# Substitutions in a minibinder against acylphosphatase

The target is acylphosphatase from Streptococcaceae.

Target sequence: MNKVKLNATGRVQGVGFRYMTFQLANRLSIKGTVKNESDGSVTIFAQSDDKLSLQKFISEVRKSPSPYGRVDYLDVKIDNSPDFDDFQMLN

Starting binder sequence: NENEDEGKEKLIKIIKTKKFIALVFKAGKRFSAEVLVLEGDKPPFEIELKNVTEENVEEAATKKIESILQ

Modelled complex:
């Protein structure tokens, strides 16, 4: 299981970003979470056994999964969280 | 069983620059990187890394990717 923590900054809250991230994750069979942070950023945990699906997920998040959003910067780190069973939008 | 191609790939390092993000994977003695290009419209690509170790893979990958991107 490959695991990453993403943090996206830019126009990423109030533009459907979490919802479109959730839909993208389900299409690529990514497990994890997406959450708005109080500082205006969005944090995503993403896990996959398929390196190509994980790469595609990161690529699409960087381009903004929402047509109304804009990612100015994407931080990507290796993550050590326990395995997720699904992908969830957190409030 | 002894075939190195059957080893599970493990993400061991992420390389971040202004121009790209590379996910470095290890499977046995083999290393590869999945590269997301940040500037322009170039598609993602993969590279193989020869004659490298975990200790020098970042430098080797960075040099190879920068040569490809110029």
């Amino acid at each position: 299981m490959n695991k990453v923590k993403l943090n996206a900054t830019g126009r990423v809250q109030g533009v459907g970003f979490r919802y479109m991230t959730f839909q993208l994750a389900n299409r690529l069979s990514i497990k994890g979470t997406v959450k708005n942070e109080s500082d205006g950023s969005v944090t995503i945990f993403a896990q996959s056994d398929d390196k190509l699906s994980l790469q595609k997920f990161i690529s699409e998040v960087r381009k903004s999964p929402s047509p109304y959003g804009r990612v100015d910067y994407l931080d990507v780190k290796i993550d050590n969280s326990p395995d997720f069973d699904d992908f969830q939008m957190l409030n | 069983n002894e075939n190195e191609d059957e080893g599970k790939e493990k993400l061991i390092k992420i390389i971040k620059t202004k121009k790209f993000i590379a996910l470095v994977f290890k499977a046995g003695k083999r290393f590869s990187a999945e590269v997301l290009v940040l500037e322009g419209d170039k598609p993602p690509f993969e590279i193989e890394l020869k004659n490298v170790t975990e200790e020098n893979v970042e430098e080797a990958a960075t040099k190879k990717i920068e040569s490809i991107l110029q």

All structures and changes in binding described here are computed predictions, not measurements.

## Round 1: E46Y

E46Y is flagged for a possible loss of predicted affinity. Glu46, on the binder's fourth strand, forms a salt bridge with target Lys51, and with tyrosine there the binder cannot be placed reliably. Losing the charge pair is a plausible cause. The starting design remains the parent, the best design so far and the basis for the next substitution.

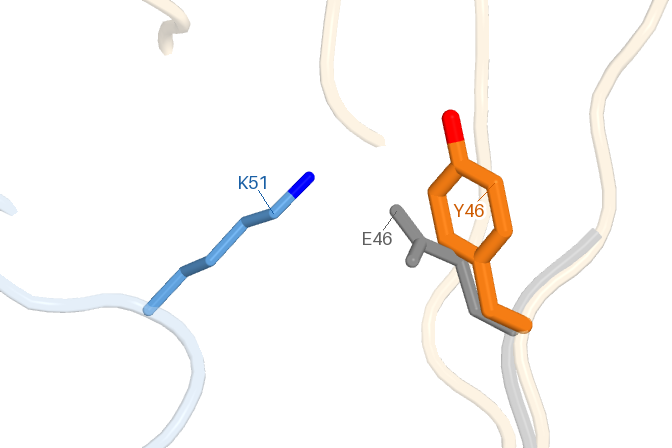
E46Y beside target Lys51, with the old side chain in gray, the new one in orange and the target in blue. These views use one predicted model apiece and draw its polar contacts as dashes; only those that persist from model to model count as bonds in the text.

## Round 2: V35R

Relative to the parent, V35R is predicted to disfavor complex formation. Val35, on the binder's third strand, only grazes target Gln55, and the arginine variant has no dependable binding pose. Arginine may suit the strand less well than β-branched valine, which is kept.

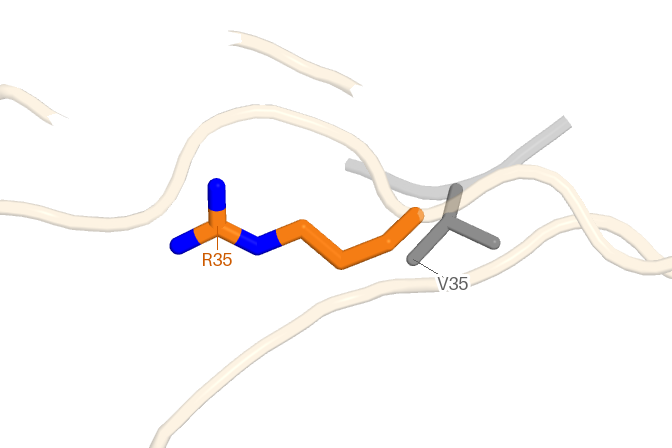
V35R, with no target residue close enough to be drawn.

## Round 3: F25I

In the modelled complex, the F25I variant binds less favorably than the parent. Phe25, on the binder's second strand, rests against target Lys51. Isoleucine leaves the binder's placement uncertain, perhaps because it is too small to cover the lysine's hydrocarbon stem. Phenylalanine stays.

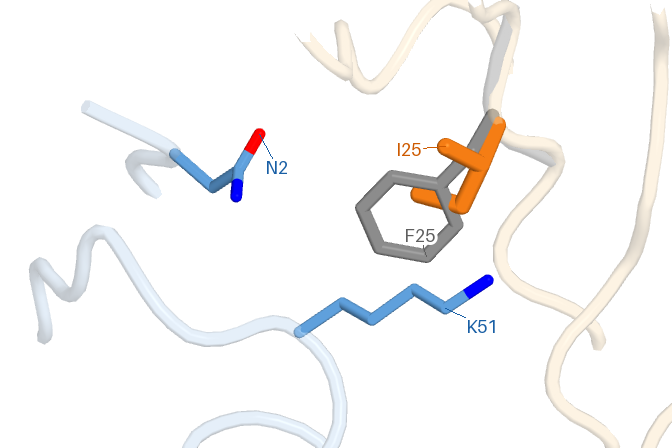
F25I laid onto the parent's pose, with target Asn2 and Lys51.

## Round 4: L36I

With L36I, the binder is predicted to grip the target better. Leu36, on the binder's third strand, lies against Ile58 and Ser59 of the target helix. Isoleucine keeps both and adds target Gln55, which also gains a hydrogen bond from binder Glu34. Branching nearer the backbone may suit both the strand and the helix surface. L36I is carried forward.

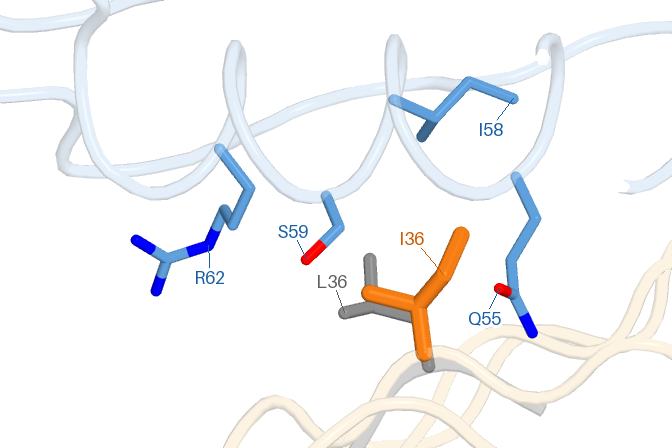
L36I with target Gln55, Ile58, Ser59 and Arg62.

## Round 5: E34F

With E34F in place, the binder appears to match the parent in predicted binding. Glu34, on the binder's third strand, touches target Lys51 and Gln55, with a salt bridge to the first and a hydrogen bond to the second. Phenylalanine keeps only the packing against Gln55. Binder Ser32 also loses its hydrogen bond to target Lys51, and binder Ile36 its contact with target Gln55. The contacts do not explain why these losses are tolerated. The substitution is not kept.

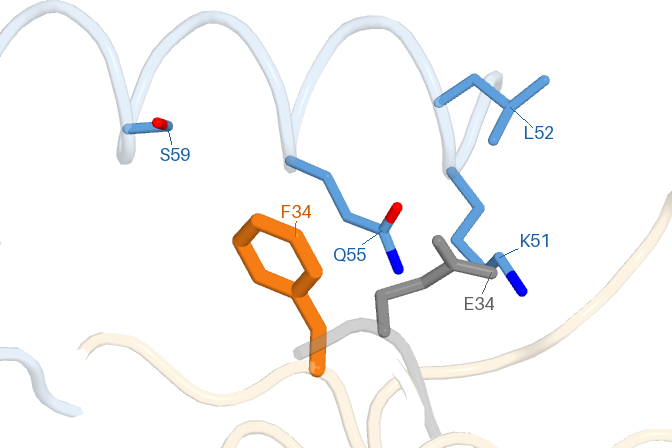
E34F with target Lys51, Leu52, Gln55 and Ser59.

## Round 6: K13S

The K13S variant is expected to bind about as well as the parent. Lysine and serine at this position on the binder's first strand both just brush target Ile78, so the side chain probably contributes little. The parent is unchanged.

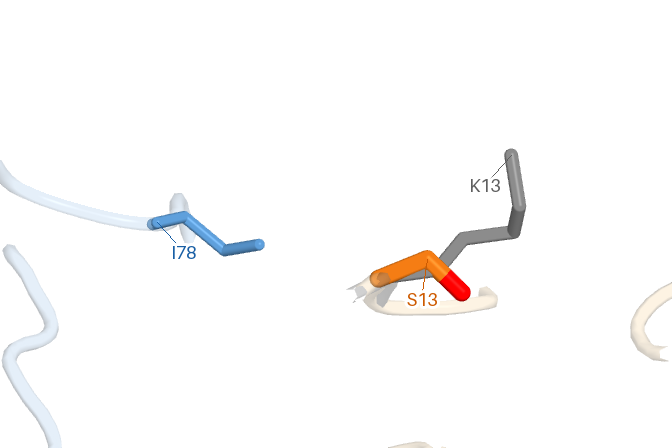
K13S with target Ile78.

## Round 7: E9D

E9D is flagged for a possible gain in predicted affinity. In this binder loop, both acids lie against target Lys51 and form a salt bridge with it. Elsewhere, binder Lys16 trades a hydrogen bond to the backbone of target Val76 for one to target Tyr73. The shorter aspartate may hold the same charge pair with less flexibility to give up. E9D joins the parent.

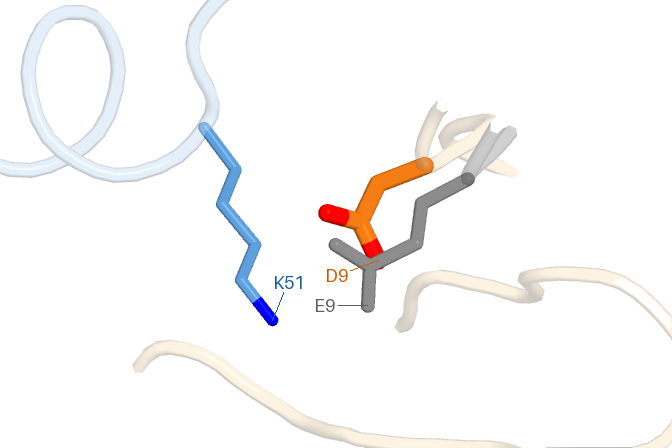
E9D with target Lys51.

## Round 8: F25W

Compared with the parent, F25W is computed to favor complex formation. Binder Phe25 touches target Asn2 and Lys51 at this stage, and tryptophan keeps both while reaching target Leu54. The broader ring probably covers more surface, enough to outweigh the loss of the hydrogen bond between binder Glu34 and target Gln55. F25W is carried forward.

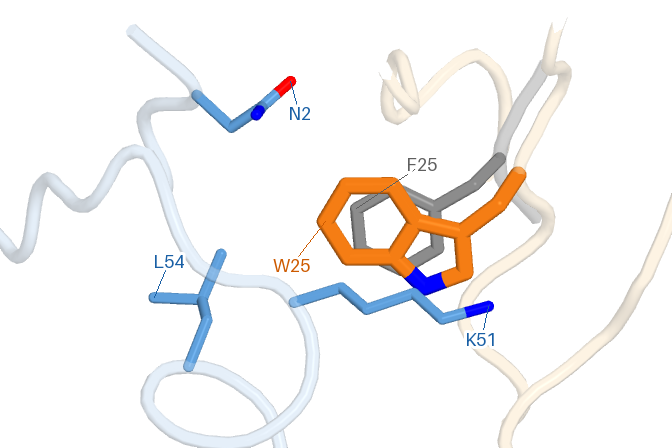
F25W with target Asn2, Lys51 and Leu54.

## Round 9: E34N

In the modelled complex, the E34N variant binds about as favorably as the parent. Binder Glu34 now rests against target Lys51 and Gln55 without its earlier polar bonds. Asparagine touches only Gln55, and binder Trp25 loses target Leu54, suggesting that neither lost contact is essential. The parent stays.

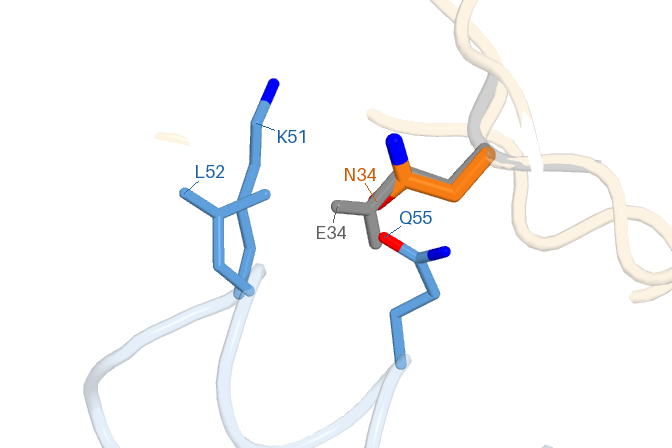
E34N with target Lys51, Leu52 and Gln55.

## Round 10: L38Y

With L38Y, the binder's predicted grip is far worse. Leu38, in a binder loop, lies against target Arg62, as does tyrosine. Other contacts shift: binder Trp25 moves from target Leu54 to Gln55, binder Pro44 gains target Lys63, and binder Glu34 and Ile36 lose target Lys51 and Gln55, respectively. The ring may fit poorly beside the arginine, though the contacts do not account for so large a drop. Leucine is retained.

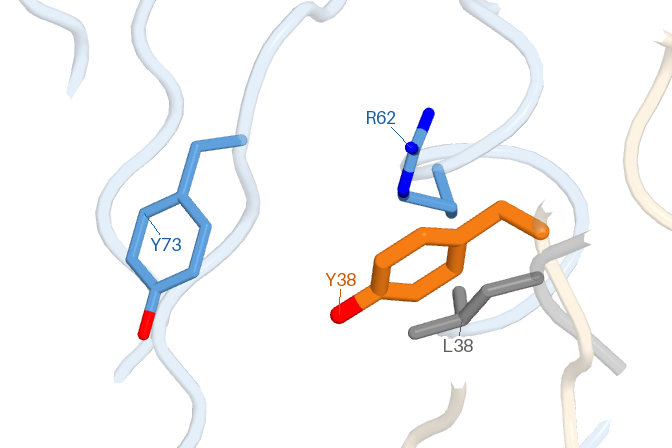
L38Y with target Arg62 and Tyr73.

## Round 11: I21V

With I21V in place, the binder is predicted to underperform the parent by a wide margin. Ile21, on the binder's second strand, makes only glancing contact with target Leu74 and Val76, yet the valine variant cannot be positioned with confidence. The extra carbon may matter for packing within the binder or against the target strand. Isoleucine stays.

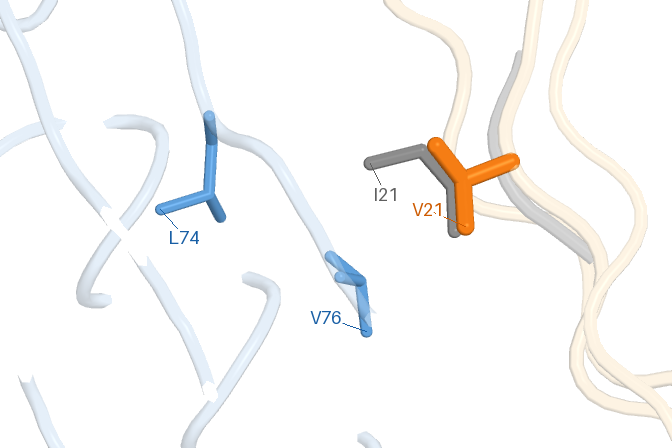
I21V with target Leu74 and Val76.

## Round 12: I12S

The I12S variant is expected to bind far worse than the parent. Ile12, on the binder's first strand, only skims target Ile78, and serine yields no reliable complex. A small polar residue may destabilize this strand, whose neighboring residues contact the target. The substitution is dropped.

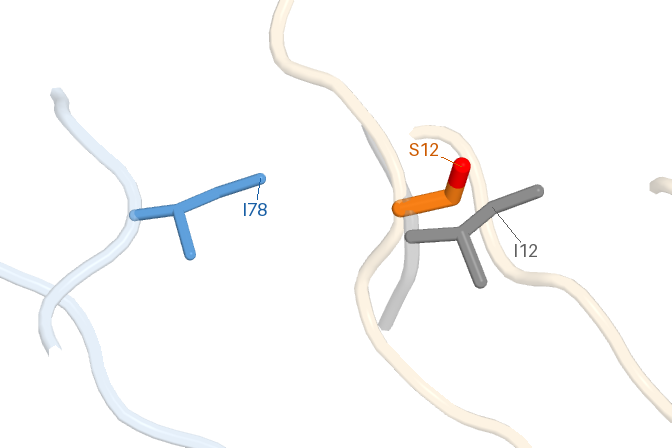
I12S with target Ile78.

## Round 13: S32D

S32D is flagged as possibly neutral for predicted affinity. Ser32, on the binder's third strand, now scarcely reaches target Lys51, and aspartate makes no lasting target contact despite its complementary charge. The surrounding contacts shift just as in round 10, so those shifts alone are unlikely to explain that round's loss. Serine is kept.

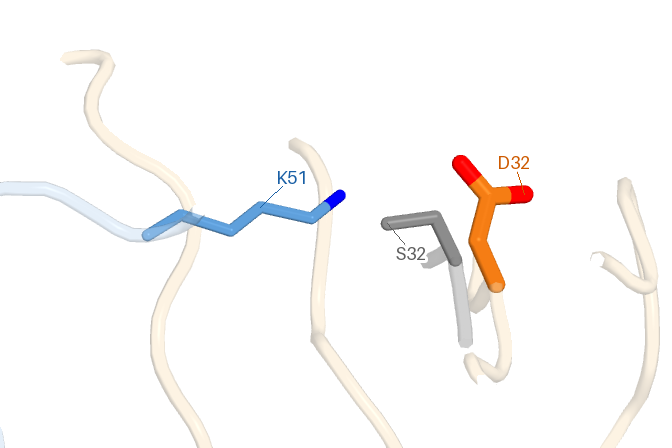
S32D with target Lys51.

## Round 14: L38F

Relative to the parent, L38F is predicted to strongly disfavor complex formation. Binder Leu38 sits against target Arg62, whereas the phenylalanine variant has no well-defined pose. Since tyrosine also fares badly, the likely problem is the bulky ring rather than the hydroxyl. Leucine stays.

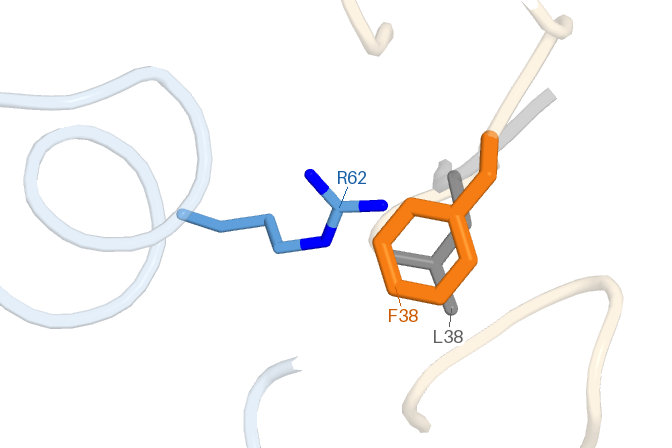
L38F with target Arg62.

## Round 15: L11W

As modelled, the L11W variant binds far less favorably than the parent. Leu11, on the binder's first strand, nestles against target Asn2 and Ile78 and makes a backbone hydrogen bond to Asn2. Tryptophan leaves the pose uncertain, possibly because its bulk holds the strands apart. It is not adopted.

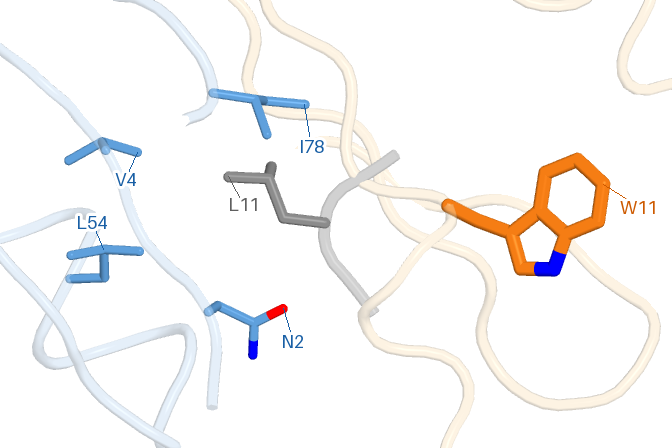
L11W laid onto the parent's pose, with target Asn2, Val4, Leu54 and Ile78.

## Round 16: E34K

With E34K, the binder is computed to grip the target far worse. Binder Glu34 touches target Lys51 and Gln55, while lysine keeps only Gln55. Binder Trp25 shifts from target Leu54 to Gln55, binder Pro44 shifts from target Gln55 to Arg62, and binder Ile36 loses target Gln55. Neutral replacements give up the Lys51 contact without penalty, so repulsion between the lysines is the likelier cause. The parent is unchanged.

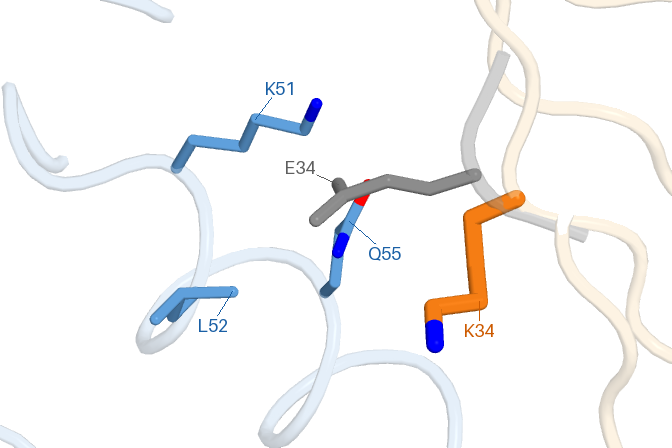
E34K with target Lys51, Leu52 and Gln55.

## Round 17: E34F

With E34F in place, the binder is predicted to outbind the parent. Phenylalanine again keeps the glutamate's contact with target Gln55 and gives up target Lys51. Binder Asp9 gains a backbone hydrogen bond to target Asn2, binder Ile21 settles against target Leu74, and binder Trp25 leaves target Leu54 and hydrogen-bonds to Gln55. Binder Ile36 and Pro44 lose touch with target Gln55.

The same substitution is neutral in round 5, before E9D/F25W. Here the glutamate has no salt bridge or hydrogen bond left to lose, which may make it cheaper to replace. E34F is kept.

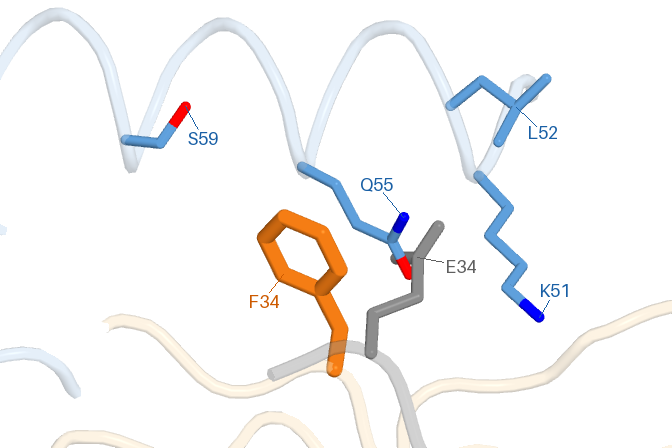
E34F with target Lys51, Leu52, Gln55 and Ser59.

## Final design

The best design overall carries E9D/F25W/E34F/L36I. Its predicted binding is far better than the starting design's, and its interface is modelled with confidence.

Final binder sequence: NENEDEGKDKLIKIIKTKKFIALVWKAGKRFSAFVIVLEGDKPPFEIELKNVTEENVEEAATKKIESILQ

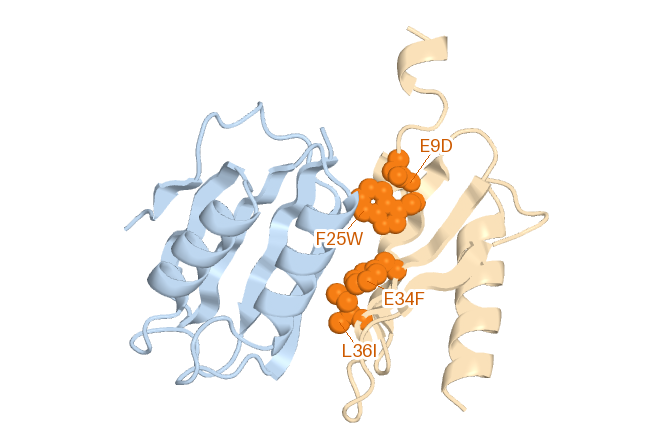
The final complex, with the target in pale blue, the binder in pale orange and the E9D/F25W/E34F/L36I side chains as orange spheres.

## What this target wants from a binder

Along the target helix, the predictions favor acids at binder positions 9 and 46 to pair with target Lys51, with aspartate preferred at 9. They favor tryptophan at binder position 25 and, alongside the other retained substitutions, phenylalanine at 34, both against target Gln55. Farther along, branched aliphatic residues do best: binder Ile36 covers target Ile58, Ser59 and Arg62, and binder Leu38 also meets that arginine.

Along the target strands, the favored design places binder Leu11, Ile14 and Ile21 against the surface formed by target Asn2, Leu74, Val76, Lys77 and Ile78. Backbone hydrogen bonds to target Asn2 and a salt bridge from binder Lys16 to target Asp75 complete this side, although binder positions 14 and 16 are not varied.

In the binder, the predictions argue against lysine at 34, arginine at 35, aromatic rings at 11, 38 or 46, and smaller side chains at 12, 21 or 25. Light contact with the target does not mean that a position is free to change.